# Reshaping a nanobody against an antibiotic biosynthesis monooxygenase

One phenylalanine on a helix of the target, an antibiotic biosynthesis monooxygenase from Actinomycetota, is surrounded by side chains from the starting nanobody's CDR2 and CDR3 loops. All structures and binding effects here come from computation, not experiment.

Target sequence: MLIVAGHLVLDPEDRDAHIVASTAAVRLARQAPGCLDFAVSADPVDLTRVNVFERWARAEDLDAFRATSGDPDDEPVDFSRIRHFEIEQYSIQDRSQRR

Starting nanobody: QVQLVESGGGLVQAGGSLRLSCAASGRTFSEYNFGWFRQAPGKEREIVGAIIGYRGWTYYADSVRGRVTISRDYAQNTVYLQMNSLKPEDTAVYYCAADSLNTLSPEDLLSEQEYWGQGTQVTVSS

Computed backbone of the complex, before any changes:
């Protein structure tokens, strides 16, 4: 099982627009095979911060989802508008399962 | 560790188009950020653009913005640089680079990358 978690930092005027722009990706991810959880949320305290959390059954499920990026009708996120991000992938054993 | 091999360079007339490829081998392709860099004779290496492993976000240098597109093909483990409206000043050796940093900002794209290809020559004639 794979966790993808962390945050983005944007200018305050861009933060909520980024969340709205993520709506389609969130809906698609939640329908994707092996997606167990997918959240993109405004931080309740810091107006520059977006929190992200993803849980995937297998790493290849995440790879398959990411491989569908580049829909010609989607507007790609310009990374220069993001001040920085800290997002990491964690391989975990679920619910006291043996390795 | 990932190995990177660029291809698709060559001679092209000004105003033409060219697509560079970067074949990646090794660990999980989706865990890397990929960048294209170039170095013209007598100049320092400069970023052309990048694609971020998380969600495929892109960055392009101002000198090429609107003329280049970076994309990925997960089936072939390949990153592409599509260049259009080429100018003589685009003449350089083009390098593919990869980095698996877990903290990233636009400034980090300008830093020394973890893995580099050997480069492919692009020559734009007037």
């Amino acid at each position: 099982m794979l966790i993808v978690a962390g945050h983005l930092v944007l200018d305050p005027e861009d933060r909520d627009a980024h969340i709205v722009a993520s709506t389609a990706a969130v809906r698609l991810a939640r329908q994707a095979p092996g997606c167990l959880d997918f959240a993109v949320s405004a931080d309740p305290v810091d107006l520059t911060r977006v929190n992200v959390f993803e849980r995937w059954a297998r790493a290849e499920d995440l790879d398959a989802f990411r491989a569908t990026s580049g829909d010609p009708d989607d507007e790609p996120v310009d990374f220069s508008r993001i001040r920085h991000f800290e997002i990491e992938q964690y391989s975990i054993q679920d619910r006291s399962q043996r390795r | 560790q990932v190995q990177l091999v660029e291809s698709g360079g060559g001679l092209v007339q000004a105003g033409g188009s060219l697509r560079l490829s970067c074949a990646a081998s090794g660990r999980t392709f989706s865990e890397y950020n990929f960048g294209w860099f170039r170095q013209a004779p007598g100049k320092e290496r400069e970023i052309v653009g990048a694609i971020i492993g998380y969600r495929g976000w892109t960055y392009y240098a101002d000198s090429v913005r609107g003329r280049v597109t970076i994309s990925r093909d997960y089936a072939q483990n390949t990153v592409y640089l599509q260049m259009n409206s080429l100018k003589p000043e685009d003449t350089a050796v083009y390098y593919c680079a990869a980095d698996s940093l877990n903290t990233l900002s636009p400034e980090d794209l300008l830093s020394e990358q973890e893995y580099w290809g050997q480069g492919t020559q692009v020559t734009v004639s007037s």

Numbering runs sequentially along each chain, making that phenylalanine Phe79. Each round mutates the reference, the best binder so far.

## Round 1: Trp57Tyr, Ser105Ile

Do tyrosine in place of Trp57 and isoleucine in place of Ser105 affect binding at all? Yes, they are predicted to weaken it greatly.

In CDR2, Trp57 nestles against the target's Leu8, His18, Val77, Phe79 and Ile82, while Ser105 in CDR3 meets target His84. The variant cannot be placed reliably. Tyrosine's hydroxyl may suit that mostly nonpolar pocket poorly, but either mutation could be responsible.

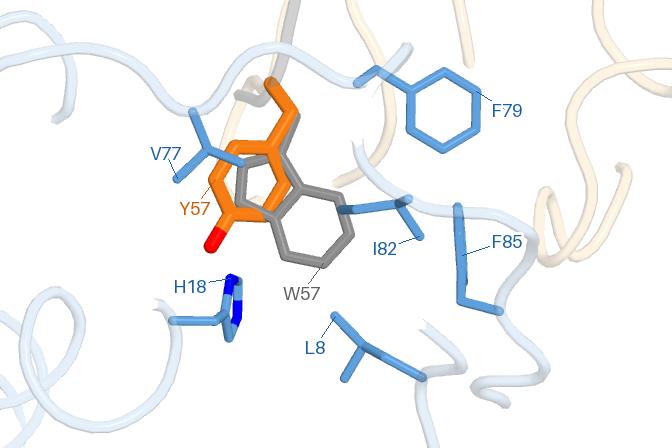
Trp57Tyr laid onto the earlier pose, with the old side chain gray, the new orange and target residues, including Leu8, His18 and Phe79, blue. Each close-up shows one of several predicted models, with close polar atoms joined by dashes; some don't hold up in repeat predictions, and the text doesn't count them.

## Round 2: Arg55His, Tyr59Glu

What happens with histidine in place of Arg55 and glutamate in place of Tyr59? Predicted binding deteriorates sharply.

Within CDR2, Arg55 only grazes target Ser22 and Ala25, whereas Tyr59 rests on target Phe79 and Ser80. No dependable pose emerges, though exchanging a ring for a charge beside Phe79 is plausibly costly.

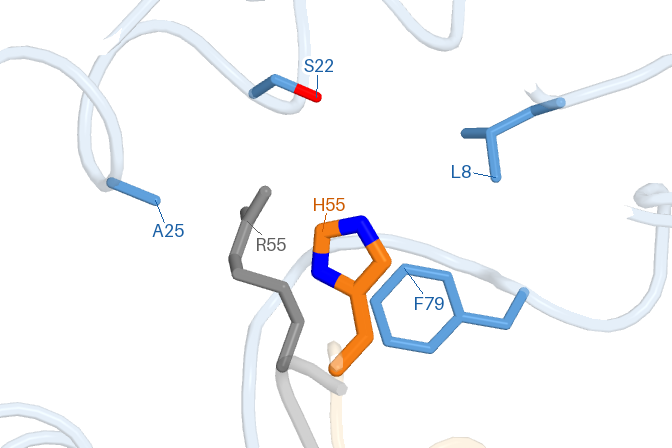
Arg55His with target Ser22 and Ala25.

## Round 3: Tyr59Asn, Leu104Val

Would asparagine in place of Tyr59 and valine in place of Leu104 help or hurt? Hurt badly, by prediction.

CDR3's Leu104 lies against target Phe79 and Phe85, pairing backbones with the latter. Both mutations shorten side chains that reach Phe79, which may loosen the packing, although the variant's placement is uncertain.

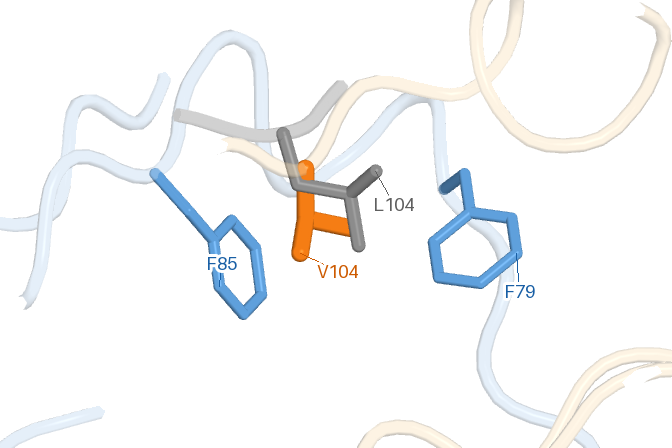
Leu104Val with target Phe79 and Phe85.

## Round 4: Tyr59Glu, Ser105Gln

Is affinity gained or lost with glutamate in place of Tyr59 and glutamine in place of Ser105? Much predicted affinity is lost.

The original residues touch target Phe79, Ser80 and His84; the new contacts are unresolved. Every replacement of Tyr59 so far accompanies a large loss, suggesting that its ring matters.

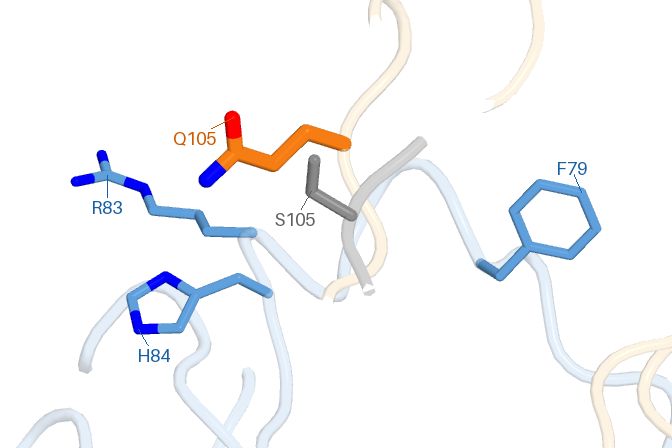
Ser105Gln with target Phe79, Arg83 and His84.

## Round 5: Glu31Thr, Tyr54Val

How would you describe the impact of threonine in place of Glu31 and valine in place of Tyr54? Strongly negative, the prediction says.

CDR1's Glu31 merely brushes target Gln89. CDR2's Tyr54 contacts target Val4 and Ile87 and hydrogen-bonds to target Glu54. Valine may be too short to reach these strand residues, but there is no trustworthy pose to check.

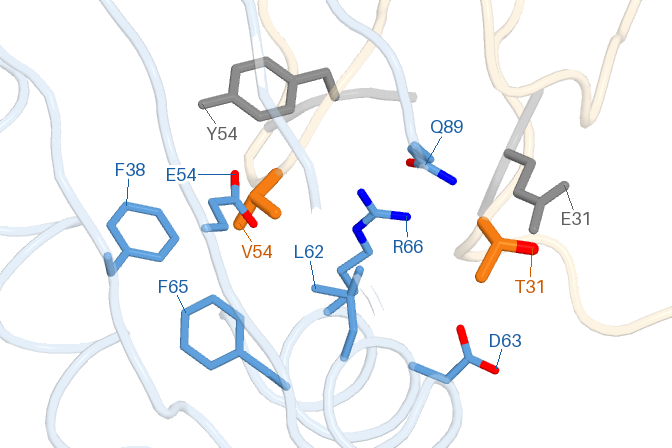
Tyr54Val and Glu31Thr with target Glu54, Arg66 and Gln89.

## Round 6: Gly56Asn, Trp57Phe

Do asparagine in place of Gly56 and phenylalanine in place of Trp57 do anything to binding? Yes, they strengthen predicted binding, and the variant becomes the reference.

Phe57 keeps tryptophan's pocket contacts and adds target Phe85, so the smaller ring may fit better. Asn56 skims target Arg66, Ser69, Gly70 and Pro76, where glycine has no steady partner. Binder Arg55 gains a hydrogen bond to target Ser22, while binder Tyr54 trades its bond to target Glu54 for contact with Phe85. Neither mutation can be credited alone.

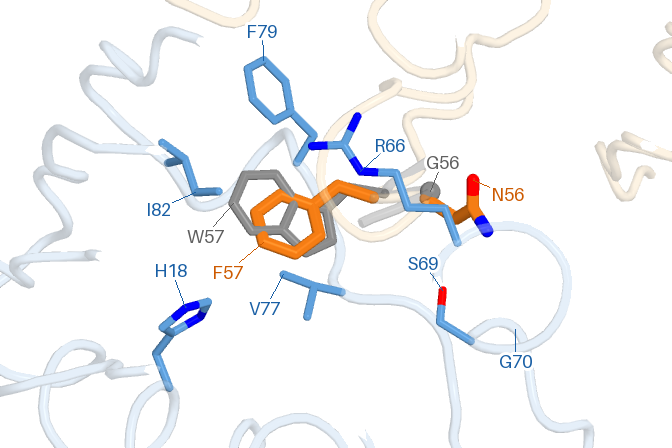
Trp57Phe and Gly56Asn with target His18, Arg66 and Phe79.

## Round 7: Ile52Ser, Leu104Ile

What happens when the binder carries serine in place of Ile52 and isoleucine in place of Leu104? Modelled binding deteriorates severely.

In CDR2, Ile52 touches target Phe79 and Phe85, but serine retains only Phe85. Ile104 touches Phe85 without leucine's backbone hydrogen bond. Thinner nonpolar cover and weaker backbone pairing may both contribute.

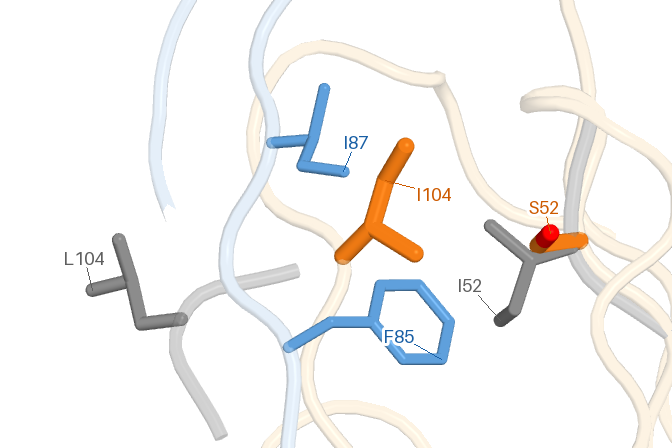
Leu104Ile and Ile52Ser with target Phe85 and Ile87, the old binder laid onto the new pose.

## Round 8: Gly53Ala, Arg55Lys

Would alanine in place of Gly53 and lysine in place of Arg55 help or hurt? Hurt, as computed.

Both CDR2 positions behave as before: alanine grazes target Arg66, and lysine hydrogen-bonds to target Ser22. Farther off, binder Asn102 loses a hydrogen bond to target Glu88, but the local contacts do not explain the decline.

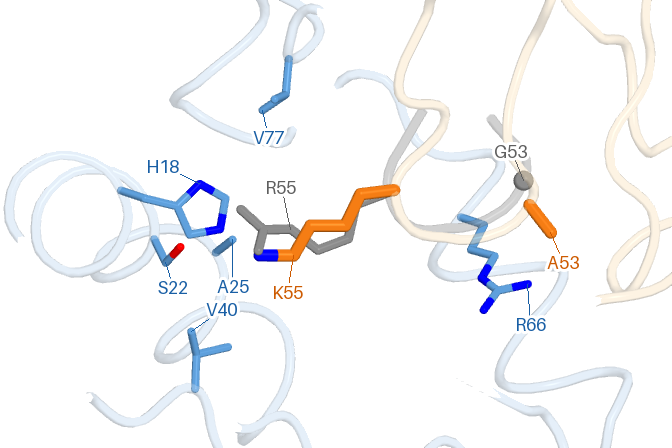
Arg55Lys and Gly53Ala with target Ser22 and Arg66.

## Round 9: Phe57Ile, Leu104Tyr

Does affinity rise or fall with isoleucine in place of Phe57 and tyrosine in place of Leu104? Predicted affinity falls steeply.

Of the whole target pocket, Ile57 reaches only Phe79, while Tyr104 preserves the backbone bond to target Phe85. An underfilled pocket seems the likelier cause.

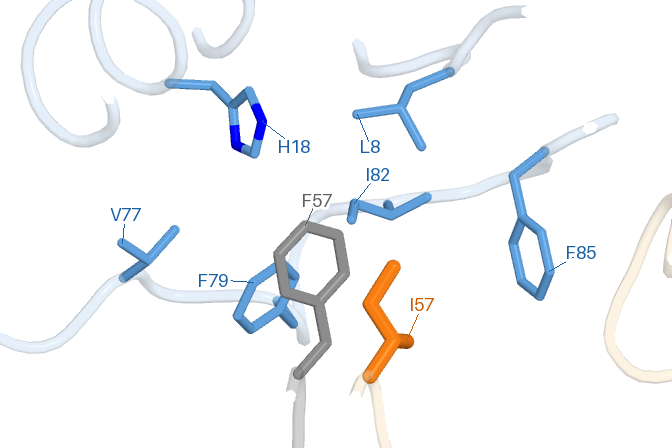
Phe57Ile with target Leu8, His18 and Phe79.

## Round 10: Arg55Phe, Phe57Tyr

What is the impact of phenylalanine in place of Arg55 and tyrosine in place of Phe57? Heavily negative for predicted binding.

The variant finds no convincing pose. Phenylalanine's side chain cannot reproduce arginine's hydrogen bond to target Ser22, and Tyr57 again brings a hydroxyl that the pocket may not accommodate.

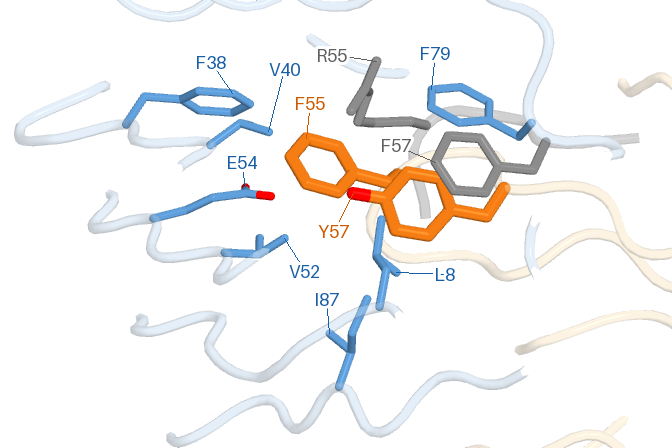
Phe57Tyr and Arg55Phe with target Leu8, Val40 and Phe79.

## Round 11: Asn102Thr, Ser105Thr

Do threonines in place of Asn102 and Ser105 change binding at all? Yes, they are predicted to strengthen it, and both join the reference.

In CDR3, Thr102 keeps asparagine's packing and hydrogen bond with target Glu88 and restores the starting design's backbone bond to target Ile87. Threonine favors extended backbones, which may help it pair with this strand. Thr105 only brushes target Phe79, Arg83 and now His84, though its share of the gain cannot be separated.

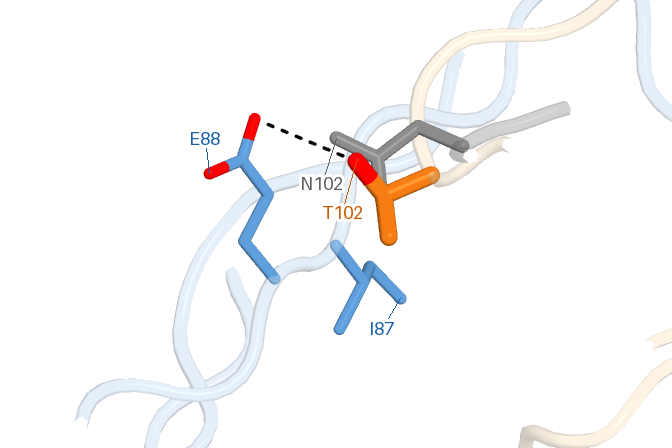
Asn102Thr with target Ile87 and Glu88.

## Round 12: Tyr54Phe, Phe57Trp

What happens with phenylalanine in place of Tyr54 and tryptophan in place of Phe57? Binding is expected to deteriorate.

Trp57 touches the same pocket residues as Phe57. Phe54 loses target Phe85 but gains a backbone hydrogen bond to target Arg66, and binder Arg55 leaves target Ser22 for a salt bridge with target Glu54. These mixed changes offer no clear cause.

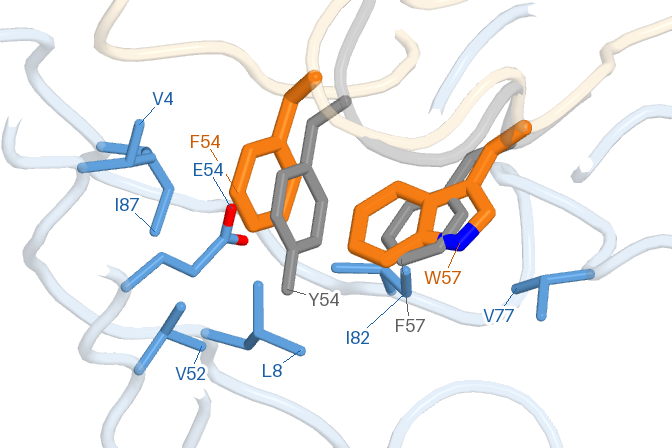
Phe57Trp and Tyr54Phe with target Val4, Leu8 and Glu54.

## Round 13: Phe57Ser, Leu104Ile

Would serine in place of Phe57 and isoleucine in place of Leu104 help or hurt? They hurt predicted binding greatly.

Ser57 keeps target Val77 and Phe79 but gives up Leu8, His18, Ile82 and Phe85, whereas Ile104 retains leucine's contacts. Binder Tyr54 picks up target Leu8 and His18, apparently without making up for the missing ring.

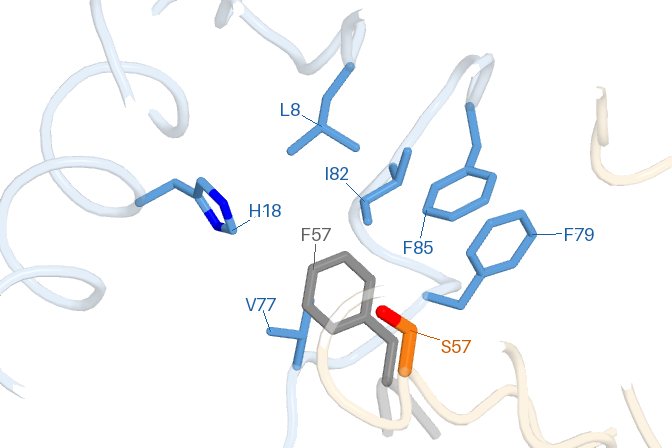
Phe57Ser with target Leu8, Val77 and Phe79.

## Round 14: Leu104Phe, Pro106Leu

Is affinity gained or lost with phenylalanine in place of Leu104 and leucine in place of Pro106? Neither; predicted affinity is roughly conserved, and the reference stands.

Phe104 matches leucine's contacts with target Phe79 and Phe85, backbone bond included. Nearby, Leu106 lets go of target Ser80 but holds Phe79. Both positions seem to accept other nonpolar shapes.

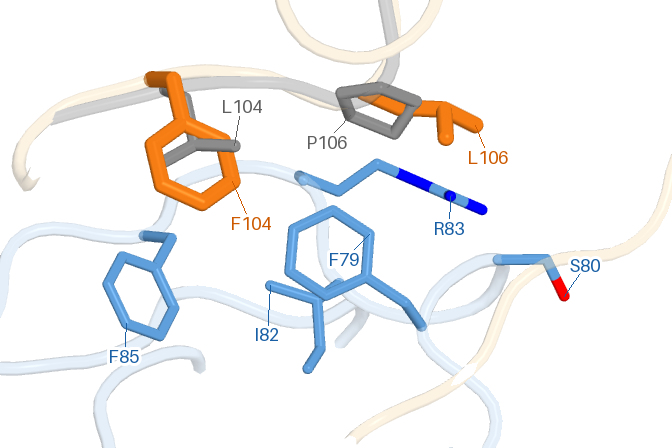
Leu104Phe and Pro106Leu with target Phe79, Ser80 and Phe85.

## Round 15: Ser30His, Pro106Val

How would you rate the impact of histidine in place of Ser30 and valine in place of Pro106? Negligible by prediction, so neither is kept.

In CDR1, His30 swaps serine's hydrogen bonds to target Asp63 and Arg66 for packing against Asp63. Val106 retains target Phe79 but not Ser80. The lost contacts appear dispensable or compensated.

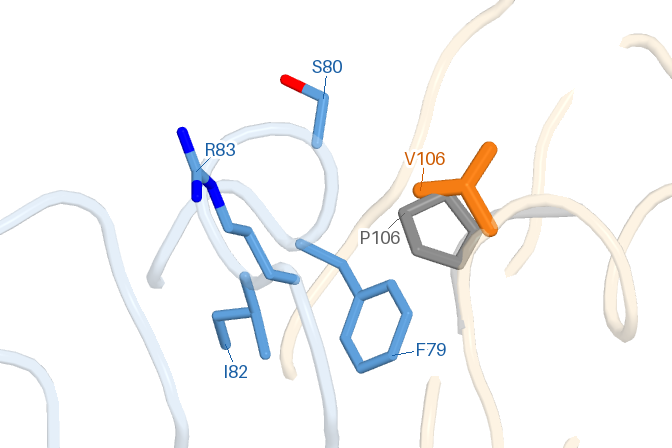
Pro106Val with target Phe79 and Ser80.

## Round 16: Thr105Ile, Leu109Ile

Do isoleucines in place of Thr105 and Leu109 do anything to binding? Yes, they weaken modelled binding drastically.

Ile105 settles more firmly against target His84, but CDR3's Ile109 loses leucine's hold on target Phe79. Binder Tyr54 and Phe57 also lose target Phe85, suggesting a disturbance that spreads to CDR2.

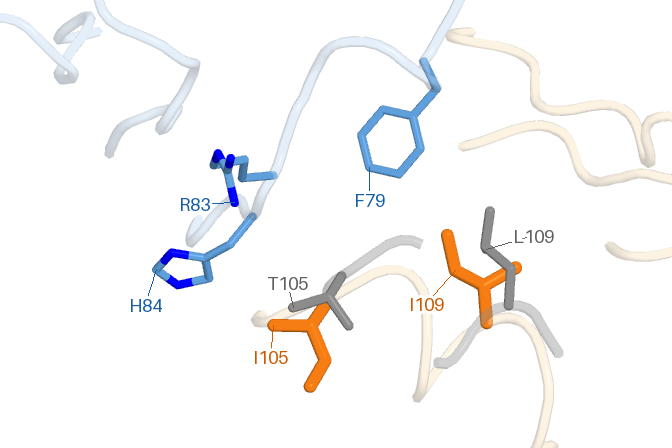
Thr105Ile and Leu109Ile with target Phe79, Arg83 and His84.

## Round 17: Phe57Ile, Leu104Phe

What happens with isoleucine in place of Phe57 and phenylalanine in place of Leu104? Predicted binding drops sharply.

Ile57 reaches only target Phe79 and Ile82. Phe104 preserves leucine's contacts and is tolerated in round 14, which points to the lost ring at position 57.

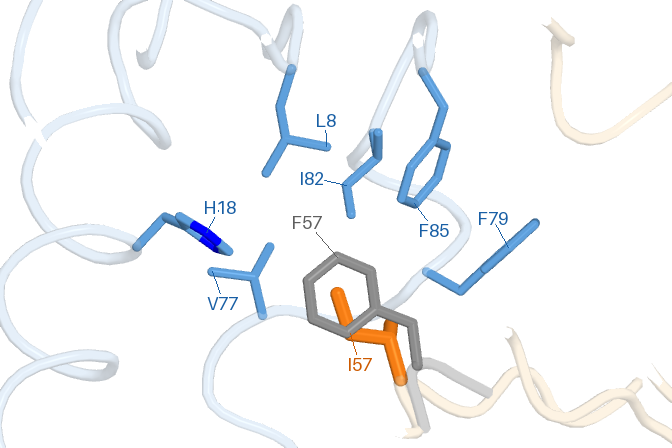
Phe57Ile with target Phe79, Ile82 and Phe85.

## Round 18: Thr102His, Leu109Met

Would histidine in place of Thr102 and methionine in place of Leu109 help or hurt? Hurt, according to the prediction.

His102 keeps the backbone bond to target Ile87 but loses the hydrogen bond to target Glu88. Met109 still meets target Phe79, although binder Pro106 slips off Phe79 and Ser80. Either loss could matter.

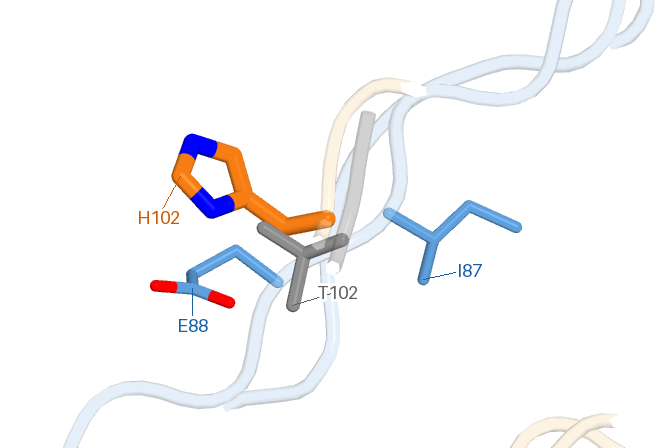
Thr102His with target Ile87 and Glu88.

## Round 19: Thr103Ser, Leu104Phe

Does the binder gain or lose affinity with serine in place of Thr103 and phenylalanine in place of Leu104? Neither; computed affinity stays about level, and the reference is unchanged.

Lacking threonine's methyl group, Ser103 in CDR3 only grazes target Glu86. Phe104 again maintains leucine's packing and backbone bond, which may be enough.

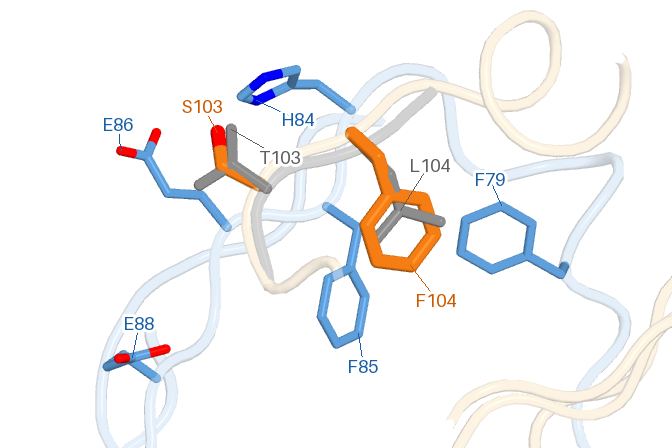
Leu104Phe and Thr103Ser with target Phe79, Phe85 and Glu86.

## What this target wants from a binder

The best design comes from round 11 and carries Asn56, Phe57, Thr102 and Thr105. It is predicted to bind far better than the start, with moderate confidence in the modelled interface.

Final nanobody: QVQLVESGGGLVQAGGSLRLSCAASGRTFSEYNFGWFRQAPGKEREIVGAIIGYRNFTYYADSVRGRVTISRDYAQNTVYLQMNSLKPEDTAVYYCAADSLTTLTPEDLLSEQEYWGQGTQVTVSS

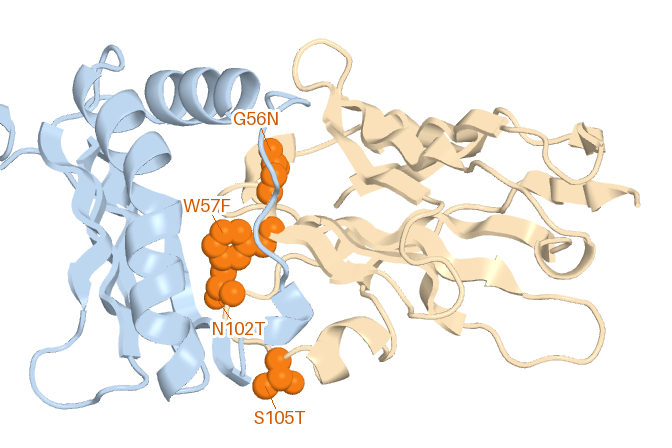
The final complex, with the target pale blue, the binder pale orange and side chains that differ from the start as orange spheres.

Because mutations come in pairs, preferences at single positions are inferences. In CDR2, the predictions favor phenylalanine at 57 to fill the target pocket formed by Leu8, His18, Val77, Phe79, Ile82 and Phe85. Tryptophan appears second best, while tyrosine, isoleucine and serine all accompany large losses. Around it, they favor keeping the binder's nonpolar Ile52, aromatic Tyr54 and Tyr59, and hydrogen-bonding Arg55.

In CDR3, they favor threonines at 102 and 105, leucine or phenylalanine at 104, and leucine at 109, preserving backbone pairing with target Phe85 and Ile87. Binder positions 30, 103 and 106 look more forgiving. The changes to avoid are isoleucine at 105 and, above all, smaller or more polar side chains at 52, 57 and 59, around the target's Phe79.